Designing a minibinder against a Panacea domain

A surface that mixes aromatic rings with polar and charged groups sets a binder two tasks: it must cover the nonpolar faces, and it must replace the hydrogen bonds that polar groups lose when water is displaced. The antitoxin SocA-like Panacea domain-containing protein from Ligilactobacillus poses this problem for a helical minibinder of 77 residues. All structures and effects on binding here are computed predictions, not measurements.

Target sequence: MNKINIQNPIAVANFVIETANEENNPVTNLKLQKVLFFLQGYCLNKYNTPLIEGDFAKWQYGPVEEDVYREFKTLGSSLLTSPSITLKRTLDGTITLKKERIDLESNILAELKNVVKKIISKQAWELVELTHNHASWNDFKNDIFQRNVQDYSDEEIKECFSDNMTELGIDDE

Starting binder: NEAARLLRALEEGRLSARILALAFWVATYGNDLSTFDPEPFAMLVADVPHFTPEQREEMARFLRRRLRKLLREMARQ

The predicted pose of the binder on its target:
Amino acid sequence: MNKINIQNPIAVANFVIETANEENNPVTNLKLQKVLFFLQGYCLNKYNTPLIEGDFAKWQYGPVEEDVYREFKTLGSSLLTSPSITLKRTLDGTITLKKERIDLESNILAELKNVVKKIISKQAWELVELTHNHASWNDFKNDIFQRNVQDYSDEEIKECFSDNMTELGIDDE
Amino acid sequence: NEAARLLRALEEGRLSARILALAFWVATYGNDLSTFDPEPFAMLVADVPHFTPEQREEMARFLRRRLRKLLREMARQ
Repeated sequence: MNKINIQNPIAVANFVIETANEENNPVTNLKLQKVLFFLQGYCLNKYNTPLIEGDFAKWQYGPVEEDVYREFKTLGSSLLTSPSITLKRTLDGTITLKKERIDLESNILAELKNVVKKIISKQAWELVELTHNHASWNDFKNDIFQRNVQDYSDEEIKECFSDNMTELGIDDE
Repeated sequence: NEAARLLRALEEGRLSARILALAFWVATYGNDLSTFDPEPFAMLVADVPHFTPEQREEMARFLRRRLRKLLREMARQ
């Protein structure tokens, strides 16, 4: 049985933001996108299951999950120090604050937290460089600049992660 | 020649966010700015102000190496 279920992209983004803040290494939107991409690749590689619902687009600065990008775009250059929290109306008409959260077992969350810690030890430009040097981006460079390219496939995300595991400091366990 | 200008700026220790981001763009996508896209560029410009001086220097060292390589390749053409 798989221990990973696909999760809301904002829930995973909130998890990354909170982990980075706990490490005193908060991320910008650019860095967040690269962290999400490599975390997706980790889960595809280890669990054969995506963690994040949705696709990663191929942008000039590498992979982007567009729903997360749009969620945090209005913060501009800011370090992301707070998760996304929304107002929700419950069925009884009350308004509550809702934070999207990953719904996984605590041992899996601890594992994913350690993976995030390793990825964020790199700067965003370093993560961009890892994606640009990989065939999954590099083979499509001209099409990316012309904005005429398909999103990353799950196999491409998995392979990009696998080929960069050592550089990211992530071991096969 | 943008690559040469940016390399000189980096060698002179000018490590502003704009210089580092533009140097990254040129080192990665080439000396031709006709494909320049301000939105992804702005994302990197926004990231650099949060670097420590050591992180800026690490990026600058990488970019000097890549720009020297680009200039050598351009000279062979």

Substitutions are always in the binder. Each trial is built on and compared with the reference, the best design so far, which is initially the starting binder.

1. With p.Phe41Ile + p.Asp47Gln, binding is predicted to be far looser than in the reference. Beforehand, binder Phe41 grazes target Tyr61, and binder Asp47 hydrogen bonds to target Thr28. The variant cannot be placed reliably on the target, so its contacts are unknown. Neither substitution can be blamed alone, and both are dropped.

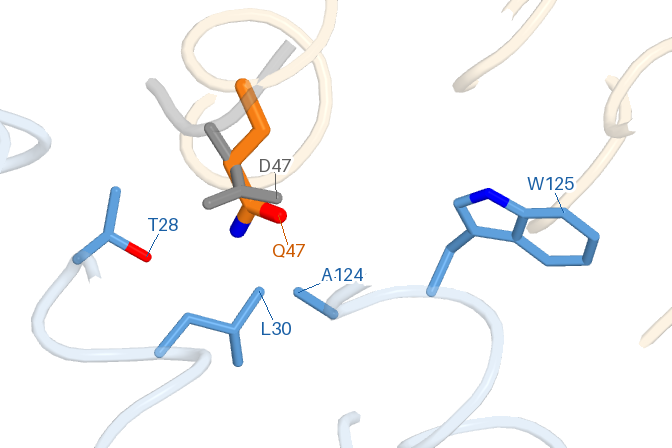
Binder p.Asp47Gln, with the old side chain gray, the new one orange, and target Thr28, Leu30, Ala124 and Trp125 blue. Each close-up shows one of several predicted models, with close polar atoms joined by dashes; a bond that most other predictions lack is treated as absent in the text.

2. For p.Phe51Tyr, the computed verdict is a gain. This loop residue keeps its ring against target Trp125 and now also reaches Gln123. The added hydroxyl plausibly suits the border between an aromatic patch and a polar one. Elsewhere, binder Trp25 gains contact with target Phe145, while binder Tyr29 loses its hydrogen bond and packing with target His132. The variant becomes the reference.

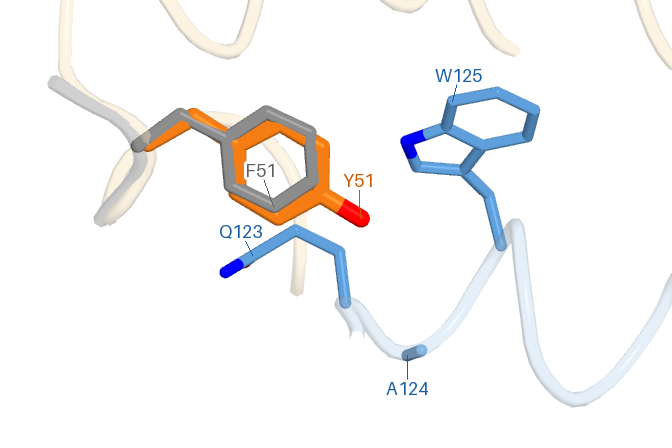
Binder p.Phe51Tyr with target Gln123, Ala124 and Trp125.

3. The substitution p.Tyr29Met gives a predicted loss of affinity. In helix 2, binder Tyr29 lies against target Trp137, Lys141 and Phe145 and hydrogen bonds to the Gln60 backbone. Methionine keeps only Lys141 and Phe145. Some contacts form elsewhere, but binder Phe24 loses target Tyr61 and Val128. A flexible chain probably fills this site less well than a flat ring. The reference stands.

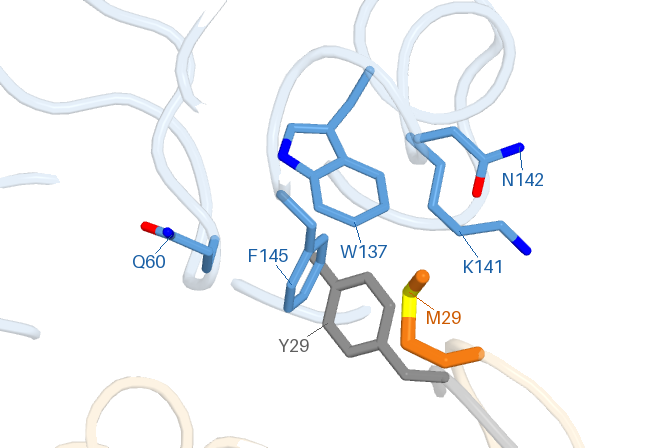
Binder p.Tyr29Met with target Gln60, Trp137, Lys141 and Phe145.

4. With p.Phe36Ile + p.Pro49Ala, binding is expected to be tighter. Neither original residue has a steady target contact; afterwards, loop residue Ile36 merely brushes target Gln60, and Ala49 has none. However, the backbones of binder Thr35 and Asp37 gain hydrogen bonds to Gln60. The loop may settle differently, or removing proline may steady helix 3, but the effects cannot be separated. Both substitutions are carried forward.

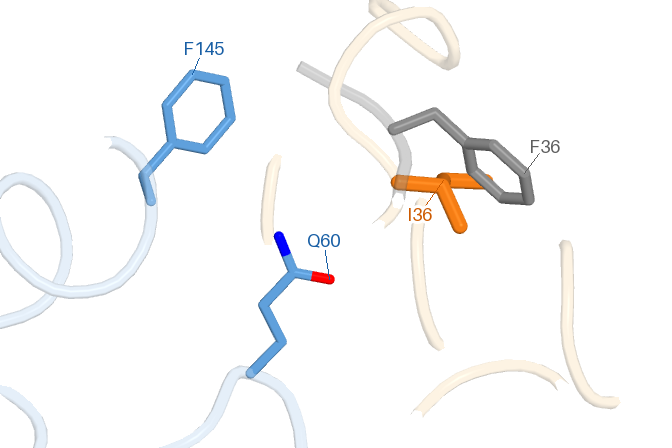
Binder p.Phe36Ile with target Gln60 and Phe145.

5. For p.Trp25Val + p.Leu44Trp, the modelled verdict is a loss. Binder position 25, in helix 2, trades target Gln60 and Phe145 for Tyr61. Position 44, in helix 3, keeps target Leu30 but leaves Tyr61 for Ala124, Trp125 and Val128. Binder Phe24 also loses Tyr61. The bulky indole may displace its neighbours, or valine may suit its helix poorly. Neither is kept.

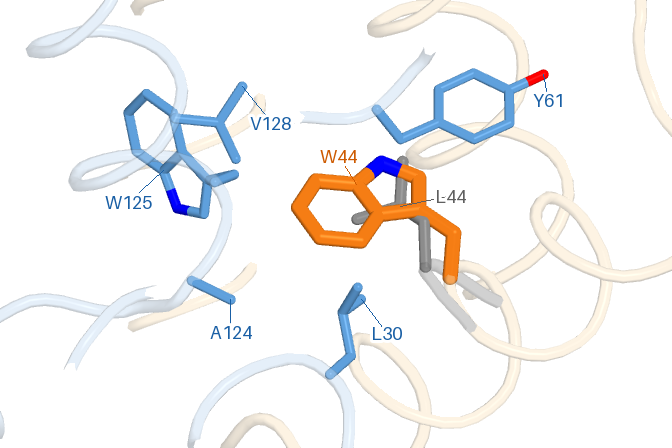
Binder p.Leu44Trp with target Leu30, Tyr61, Ala124, Trp125 and Val128.

6. The pair p.Trp25His + p.Tyr29Phe brings a predicted gain in affinity. Binder His25 gives up tryptophan's packing against target Gln60 and Phe145 for a hydrogen bond to Tyr61. Binder Phe29 retains target Trp137 and Lys141 and exchanges Phe145 for Gln60. A small polar ring may suit the Tyr61 hydroxyl while phenylalanine preserves aromatic packing, although the credit belongs to the pair. This becomes the reference.

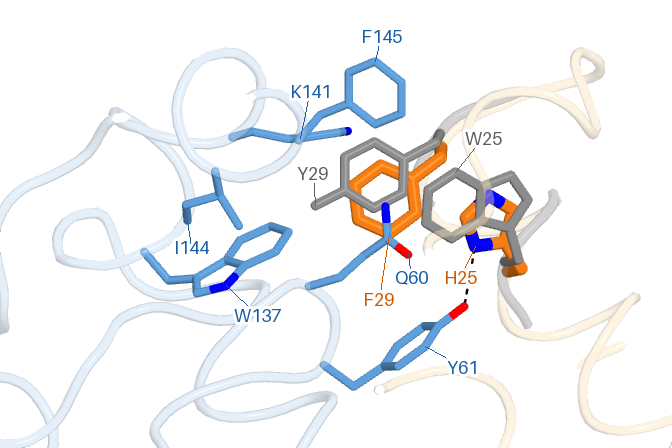
Binder p.Trp25His + p.Tyr29Phe with target Gln60, Tyr61, Trp137, Lys141 and Phe145.

7. With p.Ser34Phe, predicted binding is on par with the reference. The binder's loop serine only skims target Phe145, and phenylalanine finds no lasting partner. A hydrophobic ring presumably adds little unless it has a surface to cover. Serine stays.

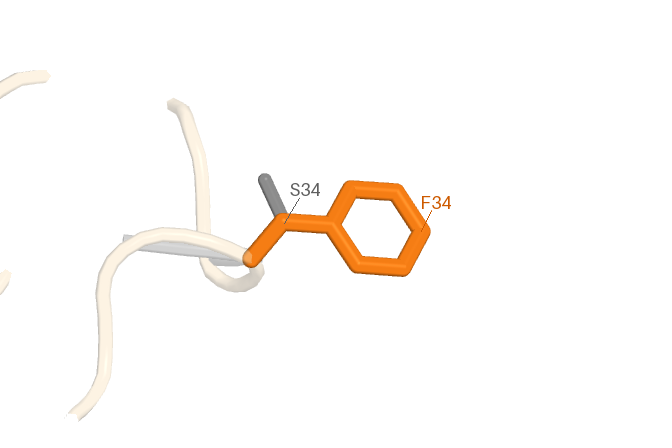
Binder p.Ser34Phe, with no target residue near enough to draw.

8. For p.Phe41Tyr + p.Arg66His, the computed verdict is neutral. Either ring at binder position 41, in helix 3, rests against target Tyr61. In helix 4, histidine loses the salt bridge from binder Arg66 to target Glu129, which suggests that this ion pair contributes little. The reference is unchanged.

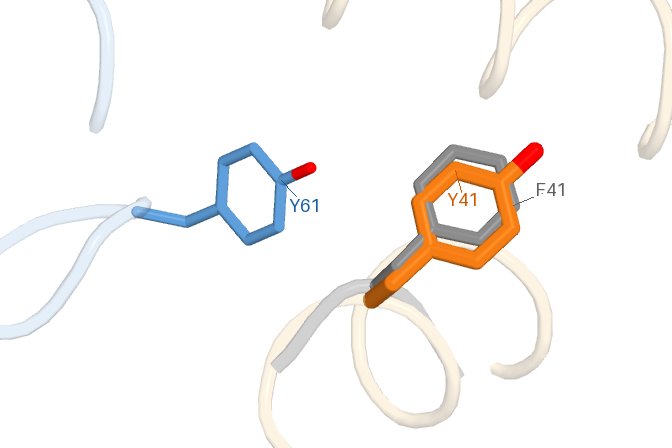
Binder p.Phe41Tyr with target Tyr61.

9. The pair p.Glu39Gly + p.Arg66Asn leaves predicted affinity at parity. Glycine in helix 3 removes a hydrogen bond to target Tyr69 and a salt bridge to Lys73, while asparagine gives up target Glu129. Such polar links may barely repay the cost of shedding water. Neither substitution is adopted.

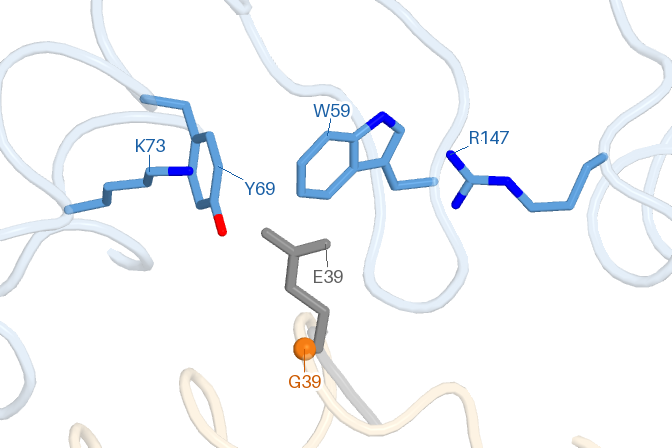
Binder p.Glu39Gly with target Trp59, Tyr69, Lys73 and Arg147.

10. With p.Met43Tyr + p.Phe62Trp, binding is expected to match the reference. In helix 3, binder Met43 touches target Asn29, Leu30, Trp59 and Tyr69. Tyrosine loses Leu30 and Trp59 but hydrogen bonds to the target's Lys73 backbone, perhaps an even exchange. Both rings at binder position 62, in helix 4, cover target Trp125 and Glu129. The reference stands.

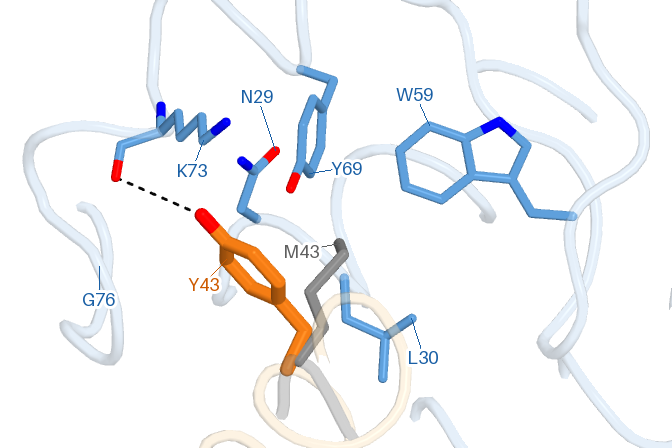
Binder p.Met43Tyr with target Asn29, Leu30, Trp59, Tyr69 and Lys73.

11. For p.Asp37Gln + p.Met43Leu, the modelled verdict is neutral. In the binder's loop, Gln37 replaces the salt bridge to target Arg147 with packing, hydrogen bonds to the backbones of Ile144 and Phe145, and keeps its own backbone bond to Gln60. Binder Leu43 retains only target Tyr69. The changes may cancel, or each may matter little. Neither is kept.

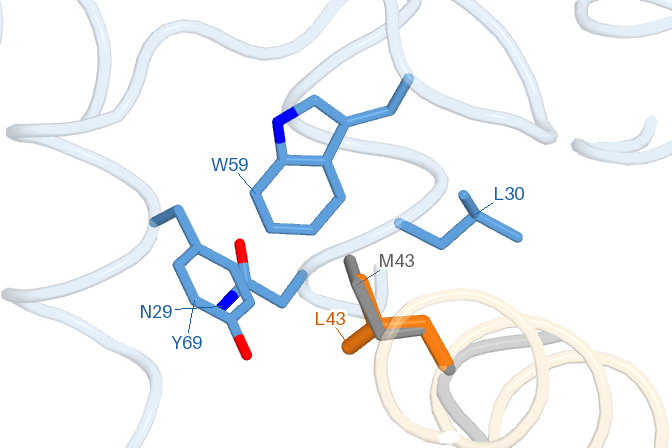
Binder p.Met43Leu with target Asn29, Leu30, Trp59 and Tyr69.

12. The single substitution p.Met43Gln gives parity in predicted affinity. Like leucine, glutamine touches target Tyr69 but loses Asn29, Leu30 and Trp59. With no second substitution to compensate, this suggests that methionine's wider packing is dispensable. The reference keeps methionine.

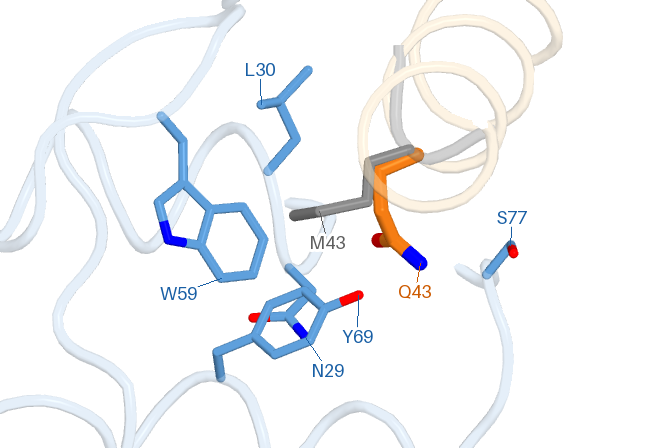
Binder p.Met43Gln with target Asn29, Leu30, Trp59 and Tyr69.

13. With p.Ile19Thr + p.Arg66Glu, modelled binding is level with the reference. Binder position 19, in helix 2, has no stable target contact in either form. Binder Glu66 loses the bridge to target Glu129, yet even this charge reversal is tolerated, perhaps because the two acids can stay apart. Both are set aside.

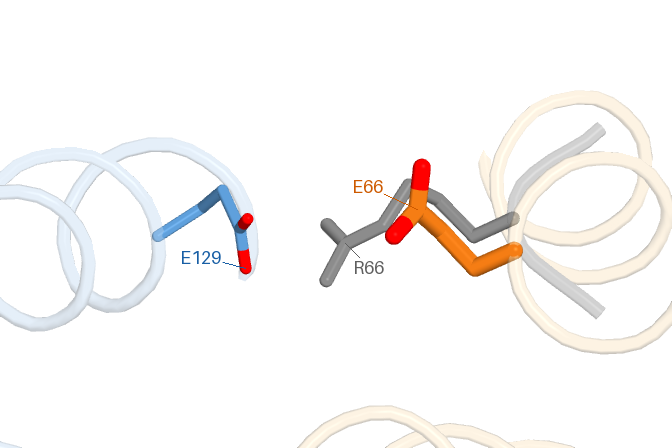
Binder p.Arg66Glu with target Glu129.

14. For p.Ser34Gly + p.Arg66Lys, the predicted verdict is neutral. Glycine, like serine, makes only glancing contact with target Phe145. Lysine preserves the positive charge and the salt bridge to target Glu129, so the interface chemistry hardly changes. The reference remains.

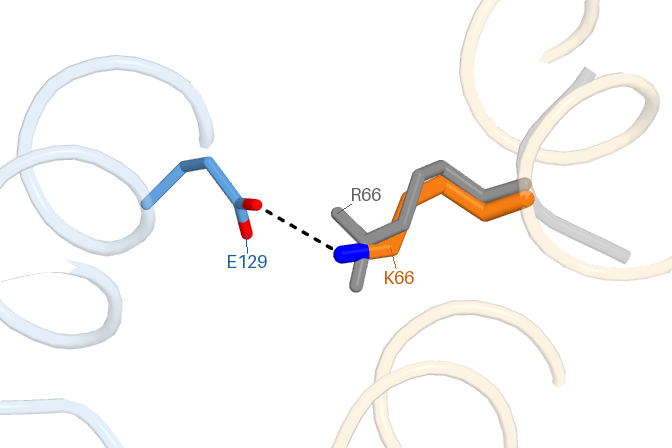
Binder p.Arg66Lys with target Glu129.

15. The pair p.Ser34Gly + p.Ile36Leu holds computed affinity at parity. Before and after, these binder loop positions just graze target Phe145 and Gln60, respectively. Leucine differs from isoleucine only in branching, which seems unimportant at so marginal a contact. Neither is carried forward.

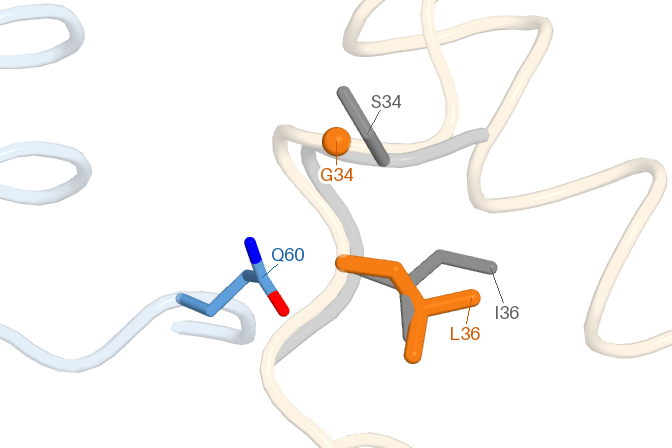
Binder p.Ser34Gly + p.Ile36Leu with target Gln60.

16. With p.Asp37Ala + p.Glu58Ile, binding is predicted to be about the same. Alanine loses the salt bridge to target Arg147 but keeps its packing and backbone hydrogen bond with Gln60; that bond needs no particular side chain, which may explain the tolerance. Binder position 58, in helix 4, only brushes target Trp125 either way. The reference stands.

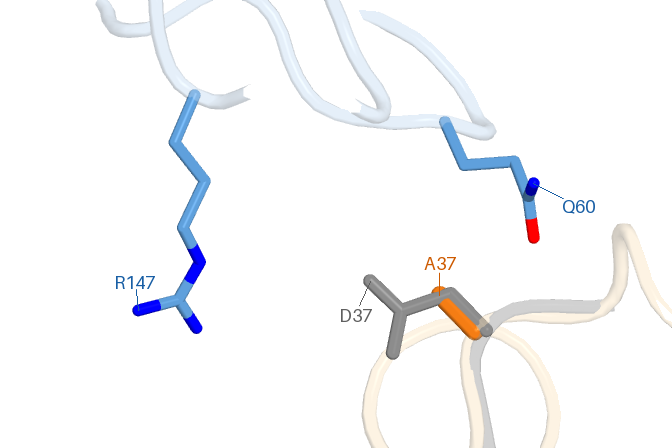
Binder p.Asp37Ala with target Gln60 and Arg147.

17. For p.Phe29Asp + p.Asp47Ile, the computed verdict is a large loss. In the reference, binder Phe29 lies against target Gln60, Trp137 and Lys141, while binder Asp47 hydrogen bonds to target Thr28 and touches Leu30. The variant has no trustworthy bound arrangement. Placing a charge in an aromatic site and removing a hydrogen bond acceptor could each be costly. Both are dropped.

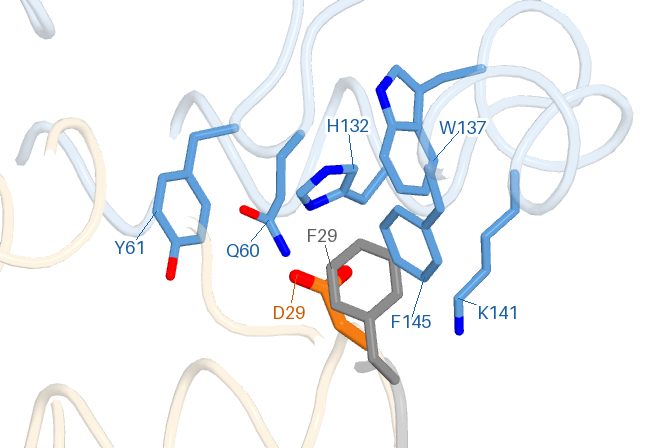
Binder p.Phe29Asp with target Gln60, His132, Trp137, Lys141 and Phe145.

18. The pair p.His50Trp + p.Gln55Asn yields parity in predicted affinity. In helix 3, binder Trp50 stays against target Leu79 and hydrogen bonds to Ser78 instead of the Ser77 backbone. In helix 4, the shorter amide still reaches target Gln123. These look like comparable interactions, although packing with target His132 and Ser77 is lost elsewhere. Neither is adopted.

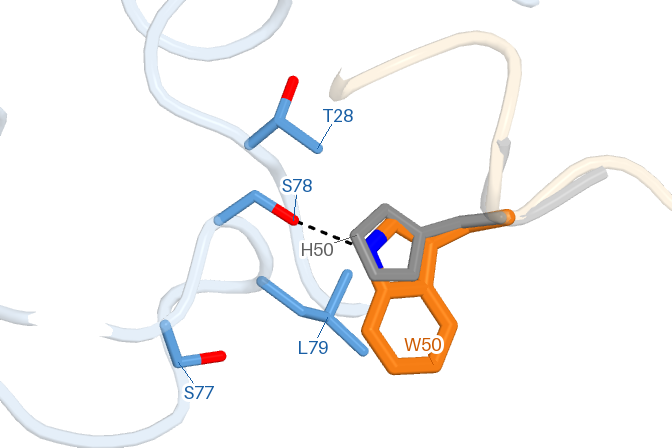
Binder p.His50Trp with target Thr28, Ser77, Ser78 and Leu79.

The best design overall comes from trial 6 and carries p.Trp25His + p.Tyr29Phe + p.Phe36Ile + p.Pro49Ala + p.Phe51Tyr. Its predicted binding ranks far above that of the start, and its interface is modelled with confidence.

Final binder: NEAARLLRALEEGRLSARILALAFHVATFGNDLSTIDPEPFAMLVADVAHYTPEQREEMARFLRRRLRKLLREMARQ

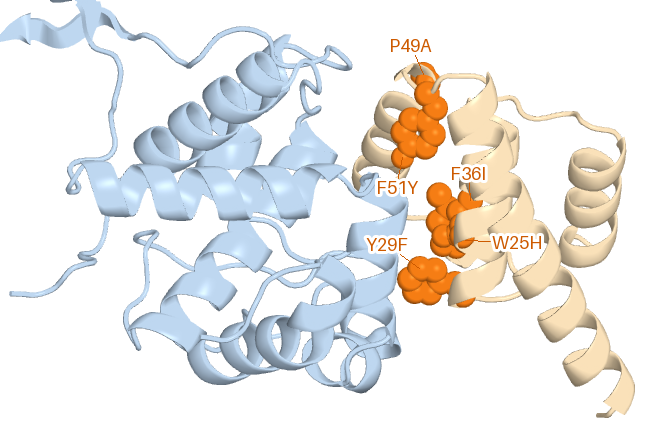
The whole final complex, with the target pale blue, the binder pale orange, and side chains that differ from the start as orange spheres.

The predictions favor a binder that covers the target's aromatic residues and pairs with the polar groups beside them. Binder Phe24, Pro40, Phe41 and Leu44 surround target Tyr61, with His25 supplying a hydrogen bond. Binder Phe24, Tyr51, Met59 and Phe62 cover target Trp125, and tyrosine at 51 is the only gain traced to a single substitution. Binder position 29 favors an aromatic ring against target Trp137 and Lys141. Binder Ile36 and Ala49 are favored as a pair, accompanying loop backbone bonds to target Gln60.

The predictions disfavor methionine at binder position 29, and valine at 25 combined with tryptophan at 44. Keeping binder Asp47 opposite target Thr28 seems prudent: both large losses replace it, though always alongside the removal of a ring at 29 or 41. Binder positions 34 and 43 accept varied side chains without improvement, and the salt bridges from 37, 39 and 66 appear to add little to predicted affinity.